# Antibody Fv substitutions against ribosomal protein uL23

The Fv covered a patch of large ribosomal subunit protein uL23 from Enterococcus faecalis made up of a short N-terminal helix, the strand that follows it, and the end of a second helix with nearby loops. All structures and affinity changes described here were predicted by computation, and none was observed experimentally.

Target sequence: MELLDVIKRPVITEKSMLAMDEKKYTFEVDTRANKTLVKQAVESAFDVKVANVNILNVRPKFKRMGKYAGYTKKRRKAIVTLTEDSKEIQLFEAAE

Starting Fv: VH: EVTLKESGPALVKPTQTLTLTCTFSGFSLENAFVAVGWIRQPPGKALEWLANIRLDDGKTYNPSLKNRLTISKDTSKNQVVLTMTNMDPVDTATYYCARVVHGTIHVWGQGTMVTVSS VL: DIQMTQSPSSLSASVGDRVTITCLASEDISTRLAWYQQKPGKAPKLLIYAGSILMSGVPSRFSGSGSGTDYTLTISSLQPEDFATYYCQQSGGGLLTFGGGTKVEIK

This is the structural model for those sequences.
């Protein structure tokens, strides 16, 4: 698995946005990624220094969509804490 | 296995609009850092990036060409379409579509040669 | 826009030579730089991304280095199959910019 494929999307919620003031960033990551791989991927993708990674596994949930029903996909999240001397991650860089 | 394939006309006349379709497989646009992009290369010349499109319909265009370019997608068909207006002989090039991840062009299509002449 | 100045535009070298190609960015690109190899008549191939990370299956004689504005691709011992044109590419600000390319010819 290439490092460039590890980080799938930022997770943007009210909680995760407030955590950014503490240099904490939440990402959805590849379900096979461990703490070490997430650290390497974030550091290479954003040119930052990572102090800590916490992994959260989101279990599939049963859901109904009208007459159709099924399970959501398994997801893995990582909370990445940067070092105090690291630059911040710019998640909302303008596309132009 | 990630693959992309370009399709469209091999020959267009000056002033006509070029429409190119990229059909891709082995990945989806569900990853927010993944885009499908278009790059061209005139014969014997350097690569020139044209446009990217992401899942959230975020689009970026080469500023020198943005007035002539439109990029769109149909995620149900795994297709991306590039339209380039007012074609000129200087636009003769090989056109590539590509999987772009965190701004890096990970996998390139084989390319399609487009000649603009009368 | 960030401009990329790639040098040299061409070079000739013998099998076994150490080859160095440089790219200079007009501003700090924070290692958001990739290197591509293109052989005649074929699509480019990604060699190196994030300044120094080698793609799977790329020979270890290829290496990338640099930071800020100054980046280098090195081929430690040129092989006959390395005859190609090489491009750098930056990805700052959602815009992609290529260097002008370096054609590597075998003497």
């Amino acid at each position: 698995m290439e490092l460039l494929d590890v980080i799938k999307r930022p997770v943007i919620t009210e909680k995760s946005m407030l955590a950014m003031d503490e240099k904490k960033y939440t990402f959805e990551v590849d379900t096979r990624a461990n703490k070490t791989l997430v650290k390497q991927a974030v550091e290479s993708a954003f040119d930052v220094k990572v102090a800590n990674v916490n992994i959260l596994n989101v279990r599939p949930k049963f859901k109904r969509m009208g007459k159709y029903a099924g399970y959501t996909k398994k997801r893995r999240k990582a909370i990445v804490t940067l070092t105090e001397d690291s630059k911040e991650i710019q998640l909302f860089e303008a596309a132009e | 296995e990630v693959t992309l394939k370009e399709s469209g006309p091999a020959l267009v006349k000056p002033t006509q609009t070029l429409t190119l379709t990229c059909t891709f497989s082995g990945f989806s646009l569900e990853n927010a850092f993944v885009a499908v992009g278009w790059i061209r290369q005139p014969p014997g010349k350097a690569l020139e990036w044209l446009a990217n499109i992401r899942l959230d319909d975020g689009k970026t265009y080469n500023p020198s060409l943005k007035n002539r370019l439109t990029i769109s997608k149909d995620t149900s068909k795994n297709q991306v379409v590039l339209t380039m207006t007012n074609m000129d002989p200087v636009d003769t090039a090989t056109y590539y579509c590509a999987r772009v991840v965190h701004g890096t062009i990970h996998v390139w299509g084989q390319g399609t040669m487009v000649t603009v002449s009368s | 826009d960030i401009q990329m100045t790639q040098s040299p535009s061409s070079l000739s070298a013998s099998v076994g030579d150490r080859v160095t190609i440089t790219c200079l960015a007009s501003e700090d690109i924070s290692t958001r730089l990739a290197w591509y190899q293109q052989k005649p008549g074929k699509a480019p191939k990604l060699l190196i991304y994030a300044g120094s990370i080698l793609m799977s299956g790329v020979p270890s004689r290829f290496s990338g280095s640099g930071s800020g504005t100054d980046y280098t691709l090195t081929i430690s011992s040129l092989q006959p199959e390395d005859f190609a044109t090489y491009y750098c590419q930056q990805s700052g600000g959602g815009l992609l910019t290529f260097g002008g390319g370096t054609k590597v010819e075998i003497k």

Residues are numbered sequentially along each chain. At the start, CDR-H1 lay along target Ile7 to Pro10, while CDR-H3 met target Leu4, Asp5 and Ala45. The light chain covered target Glu2 to Leu4 and reached target Asp47 and Lys87. Each design was built from, and compared with, the parent sequence, meaning the best one up to that point.

## Heavy-chain Val101 to Tyr and light-chain Thr31 to His

This pair was expected to reduce affinity. Heavy-chain Val101 had rested against target Leu4, and light-chain Thr31 had grazed target Asp47. The variant could not be placed reliably on the target. Either larger ring may have crowded its site, but their effects could not be separated.

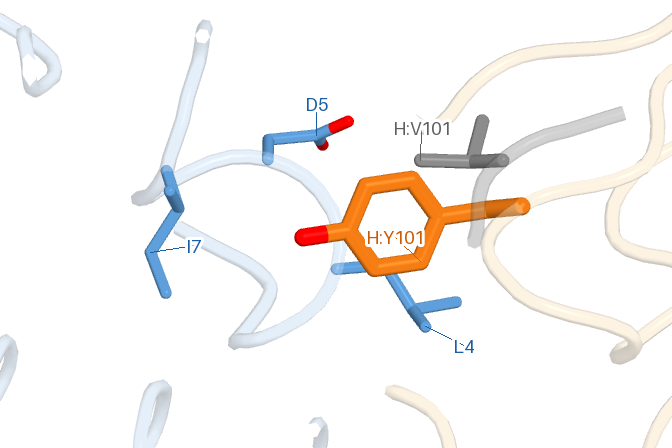
Heavy-chain Val101 to Tyr, with the old side chain in gray, the new one in orange, and target Leu4, Asp5 and Ile7 in blue. Here and below, any dashes link polar atoms that lie close in one sampled model; the description keeps to bonds found in a majority of the models.

## Heavy-chain Glu30 to Asp and light-chain Thr31 to Asn

These substitutions were expected to enhance affinity, and the design became the parent sequence. Heavy-chain Asp30 kept the backbone hydrogen bond to target Arg9. Light-chain Asn31 packed against target Asp47 and hydrogen-bonded to it, where threonine had hardly reached, although light-chain Tyr49 lost its hydrogen bond to target Glu2. An amide donor suits a carboxylate, making Asn31 a plausible contributor, but neither substitution was tested alone.

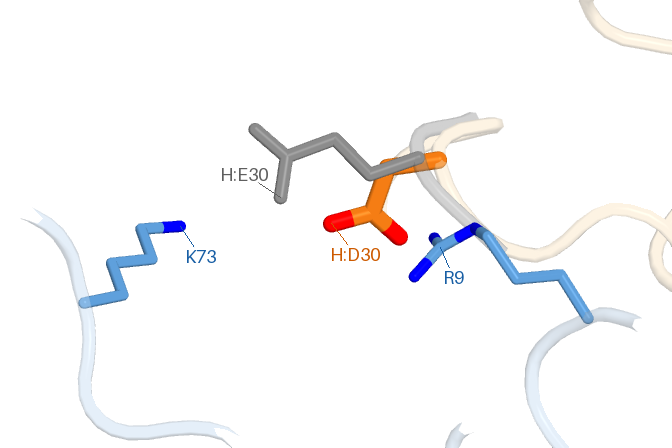
Heavy-chain Glu30 to Asp, with target Arg9 and Lys73.

## Light-chain Ser30 to Lys

Lysine here was expected to reduce affinity. Serine had sat against target Asp47 and hydrogen-bonded to target Lys87, whereas lysine only brushed both. A new hydrogen bond from light-chain Arg32 to the backbone of target Ala45 apparently did not compensate. The long, positive side chain was probably a poor neighbor for the target's own lysine.

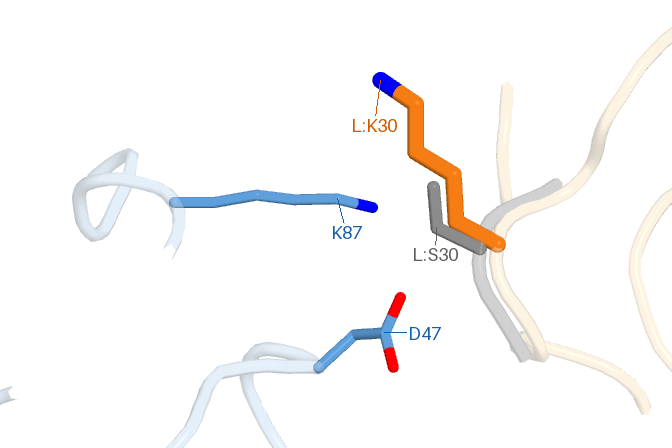
Light-chain Ser30 to Lys, with target Asp47 and Lys87.

## Heavy-chain Asn31 to Tyr and light-chain Ser30 to Glu

A large reduction in affinity was expected from this design, and no dependable pose emerged. Heavy-chain Asn31 had hydrogen-bonded to the backbone of target Ile7 and leaned on target Lys8, a fit that tyrosine would be unlikely to reproduce. Light-chain Glu30 may also have been repelled by target Asp47.

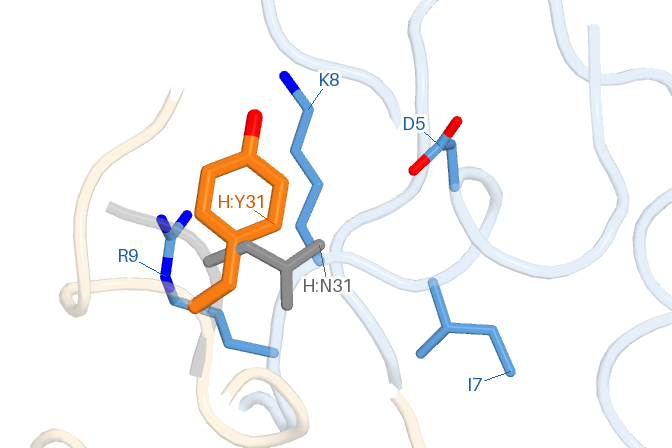
Heavy-chain Asn31 to Tyr, with target Asp5, Ile7, Lys8 and Arg9.

## Heavy-chain Asp30 to Trp and His102 to Tyr

Together, these aromatic substitutions were expected to reduce affinity sharply. In the parent sequence, heavy-chain Asp30 bonded through its backbone to target Arg9, and heavy-chain His102 lay against target Ala45. The variant's binding mode was too uncertain to show which substitution was responsible.

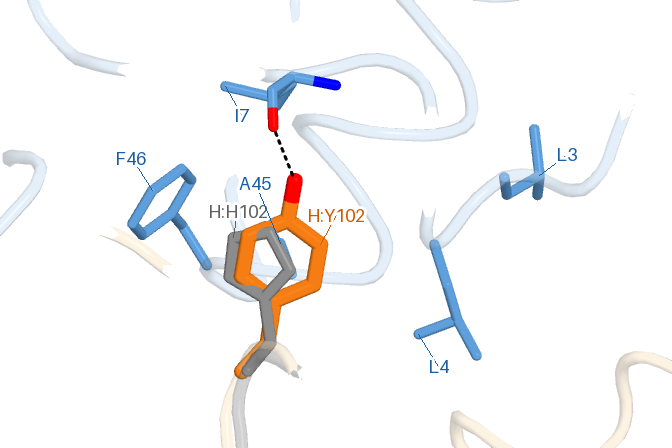
Heavy-chain His102 to Tyr, with target Leu3, Leu4, Ile7, Ala45 and Phe46.

## Light-chain Tyr49 to Glu and Ser56 to His

This design was expected to reduce affinity greatly. Light-chain Tyr49, a framework residue, had covered target Leu4, and light-chain Ser56 had held target Glu2 through backbone and side-chain hydrogen bonds. No reliable complex was obtained, but glutamate plausibly removed nonpolar cover while bringing negative charge near target Glu2.

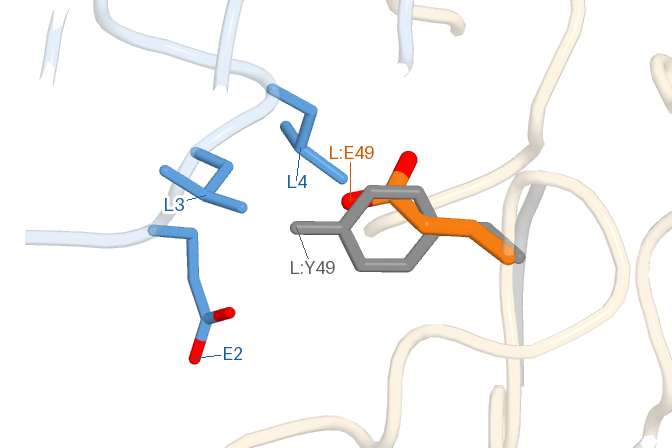
Light-chain Tyr49 to Glu, laid onto the earlier design's pose, with target Glu2, Leu3 and Leu4.

## Heavy-chain Asn31 to Gln and light-chain Tyr49 to Asn

Affinity was expected to fall steeply with this pair, and the new contacts could not be assigned. The extra methylene of heavy-chain Gln31 may have moved its amide away from the backbone of target Ile7. A small, polar light-chain Asn49 would also offer target Leu4 less surface than the ring had.

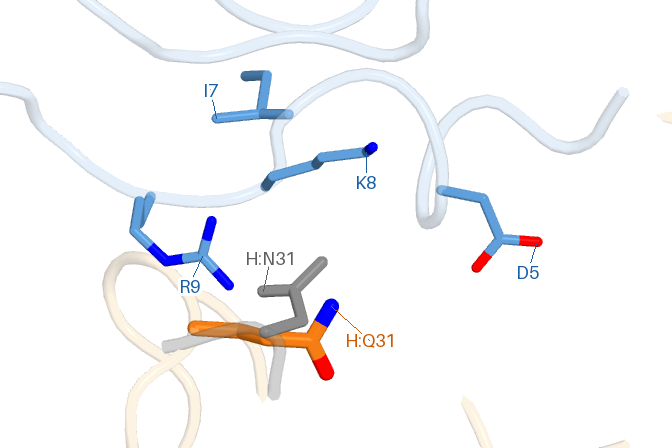
Heavy-chain Asn31 to Gln, with target Asp5, Ile7, Lys8 and Arg9.

## Heavy-chain Phe33 to Leu

On its own, this substitution was expected to reduce affinity by a wide margin. The phenyl ring had contacted target Ile7, Lys8, Arg9, Pro10 and Phe46, bridging the strand and the second helix. The leucine variant had no well-defined pose, suggesting that the site needed a broad, flat side chain as well as a hydrophobic one.

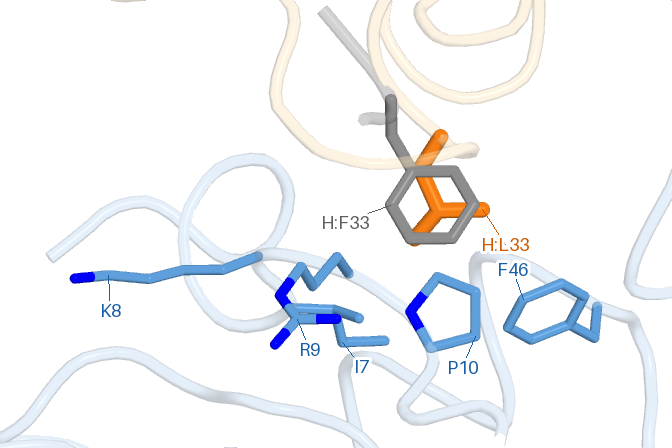
Heavy-chain Phe33 to Leu, with target Ile7 to Pro10 and Phe46.

## Heavy-chain Asp30 to Asn and light-chain Leu95 to Ile

These two substitutions were expected to reduce affinity severely, and left the placement of the Fv uncertain. Heavy-chain Asp30 had bonded to target Arg9 only through its backbone, and light-chain Leu95 had just skimmed target Glu96. Losing a negative charge near the arginine may have mattered, but the contacts did not explain so large an effect.

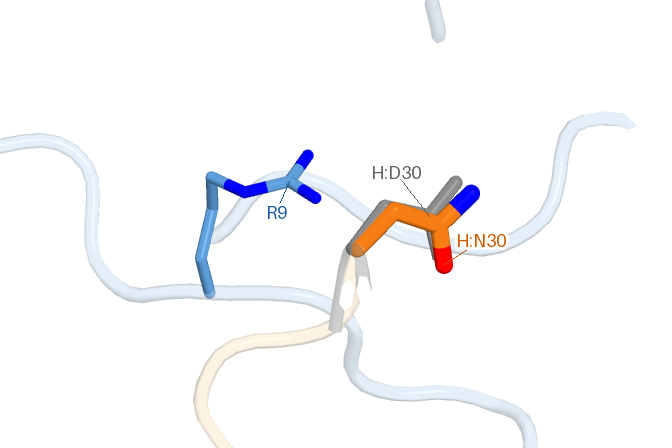
Heavy-chain Asp30 to Asn, with target Arg9.

## Light-chain Ile53 to Ser

Serine at this CDR-L2 position was expected to reduce affinity greatly. Isoleucine had nestled against target Leu3 and Ser44, spanning both helices. The variant gave no trustworthy structure, and the likely cost was the loss of nonpolar bulk beside target Leu3.

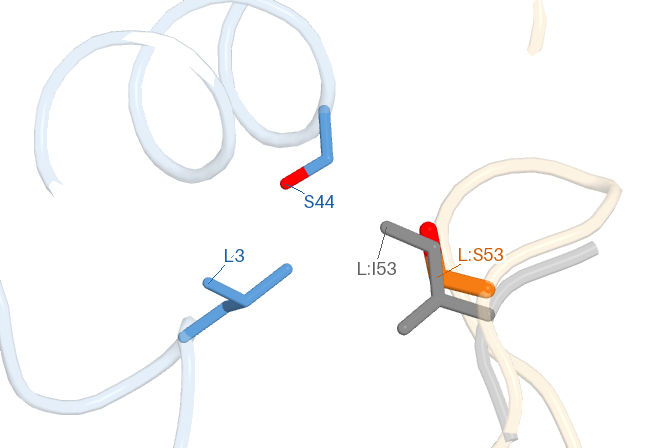
Light-chain Ile53 to Ser, with target Leu3 and Ser44.

## Heavy-chain His106 to Ser

Serine at this CDR-H3 position was expected to enhance affinity and was carried into the parent sequence. Histidine had pressed against target Leu4, which serine scarcely reached, so the contacts alone did not explain the gain. The smaller residue may have relieved crowding around that leucine.

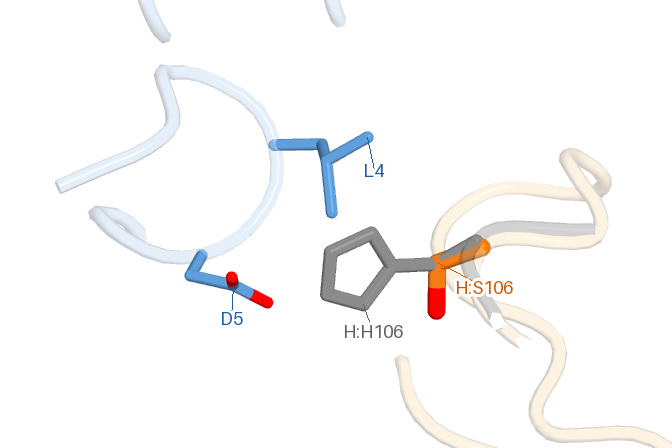
Heavy-chain His106 to Ser, with target Leu4 and Asp5.

## Heavy-chain Asn31 to Gln and light-chain Ser30 to His

The combination was expected to reduce affinity. Heavy-chain Gln31 lost the hydrogen bond to the backbone of target Ile7 and made only glancing contact with target Lys8 and Arg9. Light-chain His30 kept serine's contacts with target Asp47 and Lys87. New hydrogen bonds joined heavy-chain Gly103 to the backbone of target Glu96, and light-chain Tyr49 to that of target Leu4. The lost bond seemed the likelier cause, though neither substitution was isolated.

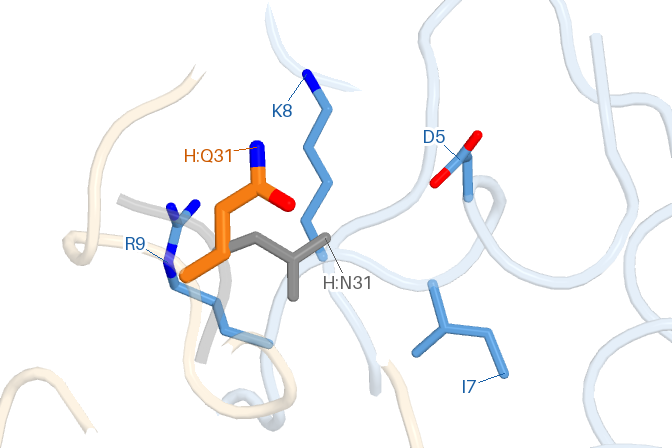
Heavy-chain Asn31 to Gln, shown with target Asp5 and Ile7 to Arg9.

## Heavy-chain His102 to Phe and light-chain Met55 to Phe

Enhanced affinity was expected from this pair, and both substitutions entered the parent sequence. Histidine had met only target Ala45, whereas heavy-chain Phe102 contacted target Leu4, Ile7, Ala45 and Phe46, a nonpolar cluster well suited to a phenyl ring. Light-chain Phe55 lay against target Glu2, as methionine had. Heavy-chain Thr104 also gained packing with target Leu4, and light-chain Tyr49 with target Glu2. Better filling of the cluster probably helped, but each substitution's share remained unknown.

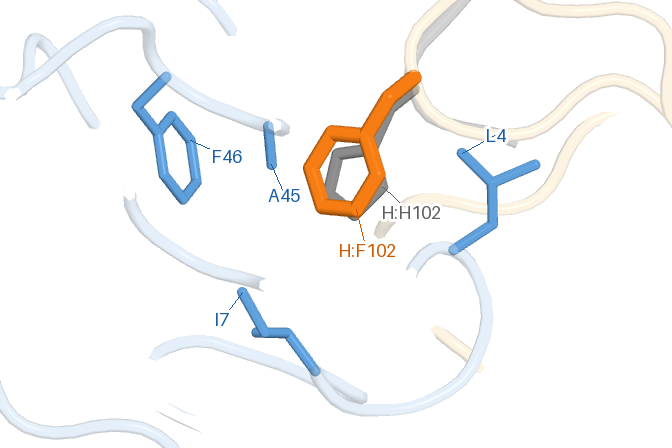
Heavy-chain His102 to Phe, with target Leu4, Ile7, Ala45 and Phe46.

## Light-chain Ala50 to Phe and Phe55 to Tyr

This design was expected to leave affinity about the same, so the parent sequence was retained. Light-chain Phe50 added target Leu4 and Ala45 to alanine's contact with target Ser44, and light-chain Tyr55 stayed against target Glu2. The extra packing brought no evident net benefit.

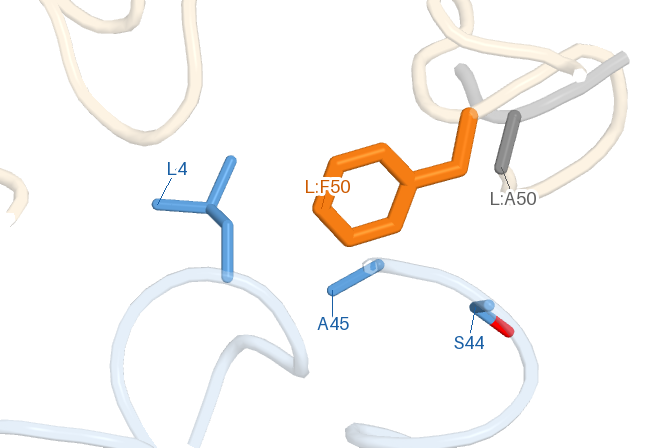
Light-chain Ala50 to Phe, with target Leu4, Ser44 and Ala45.

## Heavy-chain Asp30 to Trp and light-chain Leu54 to Tyr

These substitutions were expected to reduce affinity. Heavy-chain Trp30 lost the backbone hydrogen bond to target Arg9 and only brushed that residue, while light-chain position 54 stayed at the fringe of target Glu2. The bulky indole may have shifted CDR-H1, although an effect of the tyrosine could not be excluded.

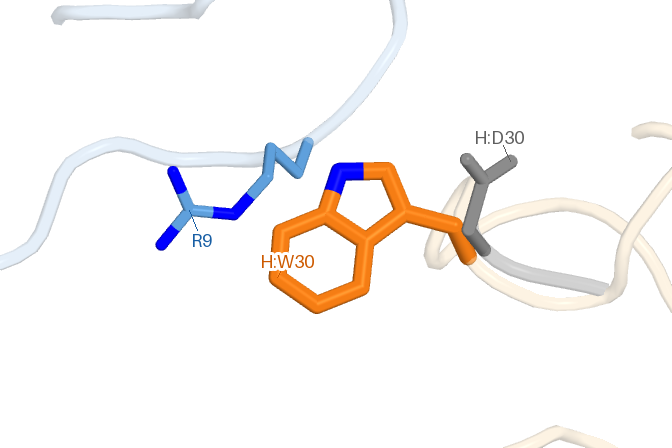
Heavy-chain Asp30 to Trp, with target Arg9.

## The resulting Fv and what the target favored

The best design carried heavy-chain Asp30, Phe102 and Ser106 with light-chain Asn31 and Phe55. Together they were expected to enhance affinity greatly over the starting Fv, and the complex was predicted with confidence.

Final Fv: VH: EVTLKESGPALVKPTQTLTLTCTFSGFSLDNAFVAVGWIRQPPGKALEWLANIRLDDGKTYNPSLKNRLTISKDTSKNQVVLTMTNMDPVDTATYYCARVVFGTISVWGQGTMVTVSS VL: DIQMTQSPSSLSASVGDRVTITCLASEDISNRLAWYQQKPGKAPKLLIYAGSILFSGVPSRFSGSGSGTDYTLTISSLQPEDFATYYCQQSGGGLLTFGGGTKVEIK

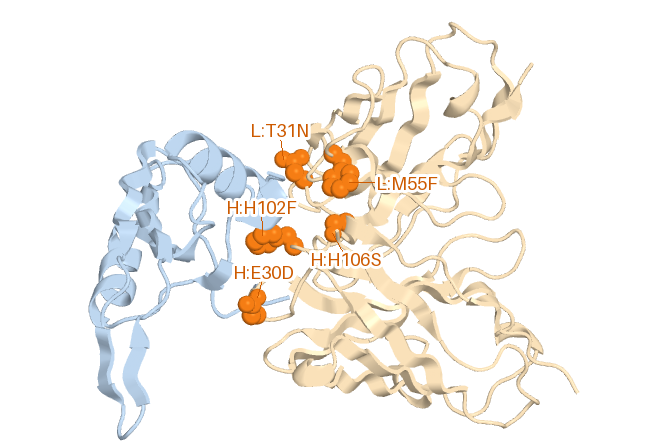
The whole final complex, with the target in pale blue, the binder in pale orange, and side chains that differ from the start as orange spheres.

The predictions favored a hydrophobic center. Phenylalanines at heavy-chain 33 and 102 shared target Ile7 and Phe46, while heavy-chain Val101 and light-chain Tyr49 and Ile53 covered the target's Leu3 and Leu4 between them. Beside target Leu4, a small serine was preferred to histidine at heavy-chain 106.

Around that center, they favored mostly short polar side chains: heavy-chain Asp30 and Asn31 along target Ile7 to Arg9, light-chain Ser30 and Asn31 at target Lys87 and Asp47, and light-chain Ser56 at target Glu2, next to an aromatic ring at light-chain 55. Heavy-chain Arg99 formed a salt bridge with target Asp5, and heavy-chain Arg54 and Thr60 met the target's C-terminus, but these were never varied.

The clearest changes to avoid, each predicted in isolation, were replacing the ring of heavy-chain Phe33 with leucine, making light-chain Ile53 small and polar, and putting lysine at light-chain 30. Paired substitutions argued less directly against enlarging heavy-chain Asn31 or Val101, replacing heavy-chain Asp30 with a neutral or bulky residue, and removing the ring of light-chain Tyr49.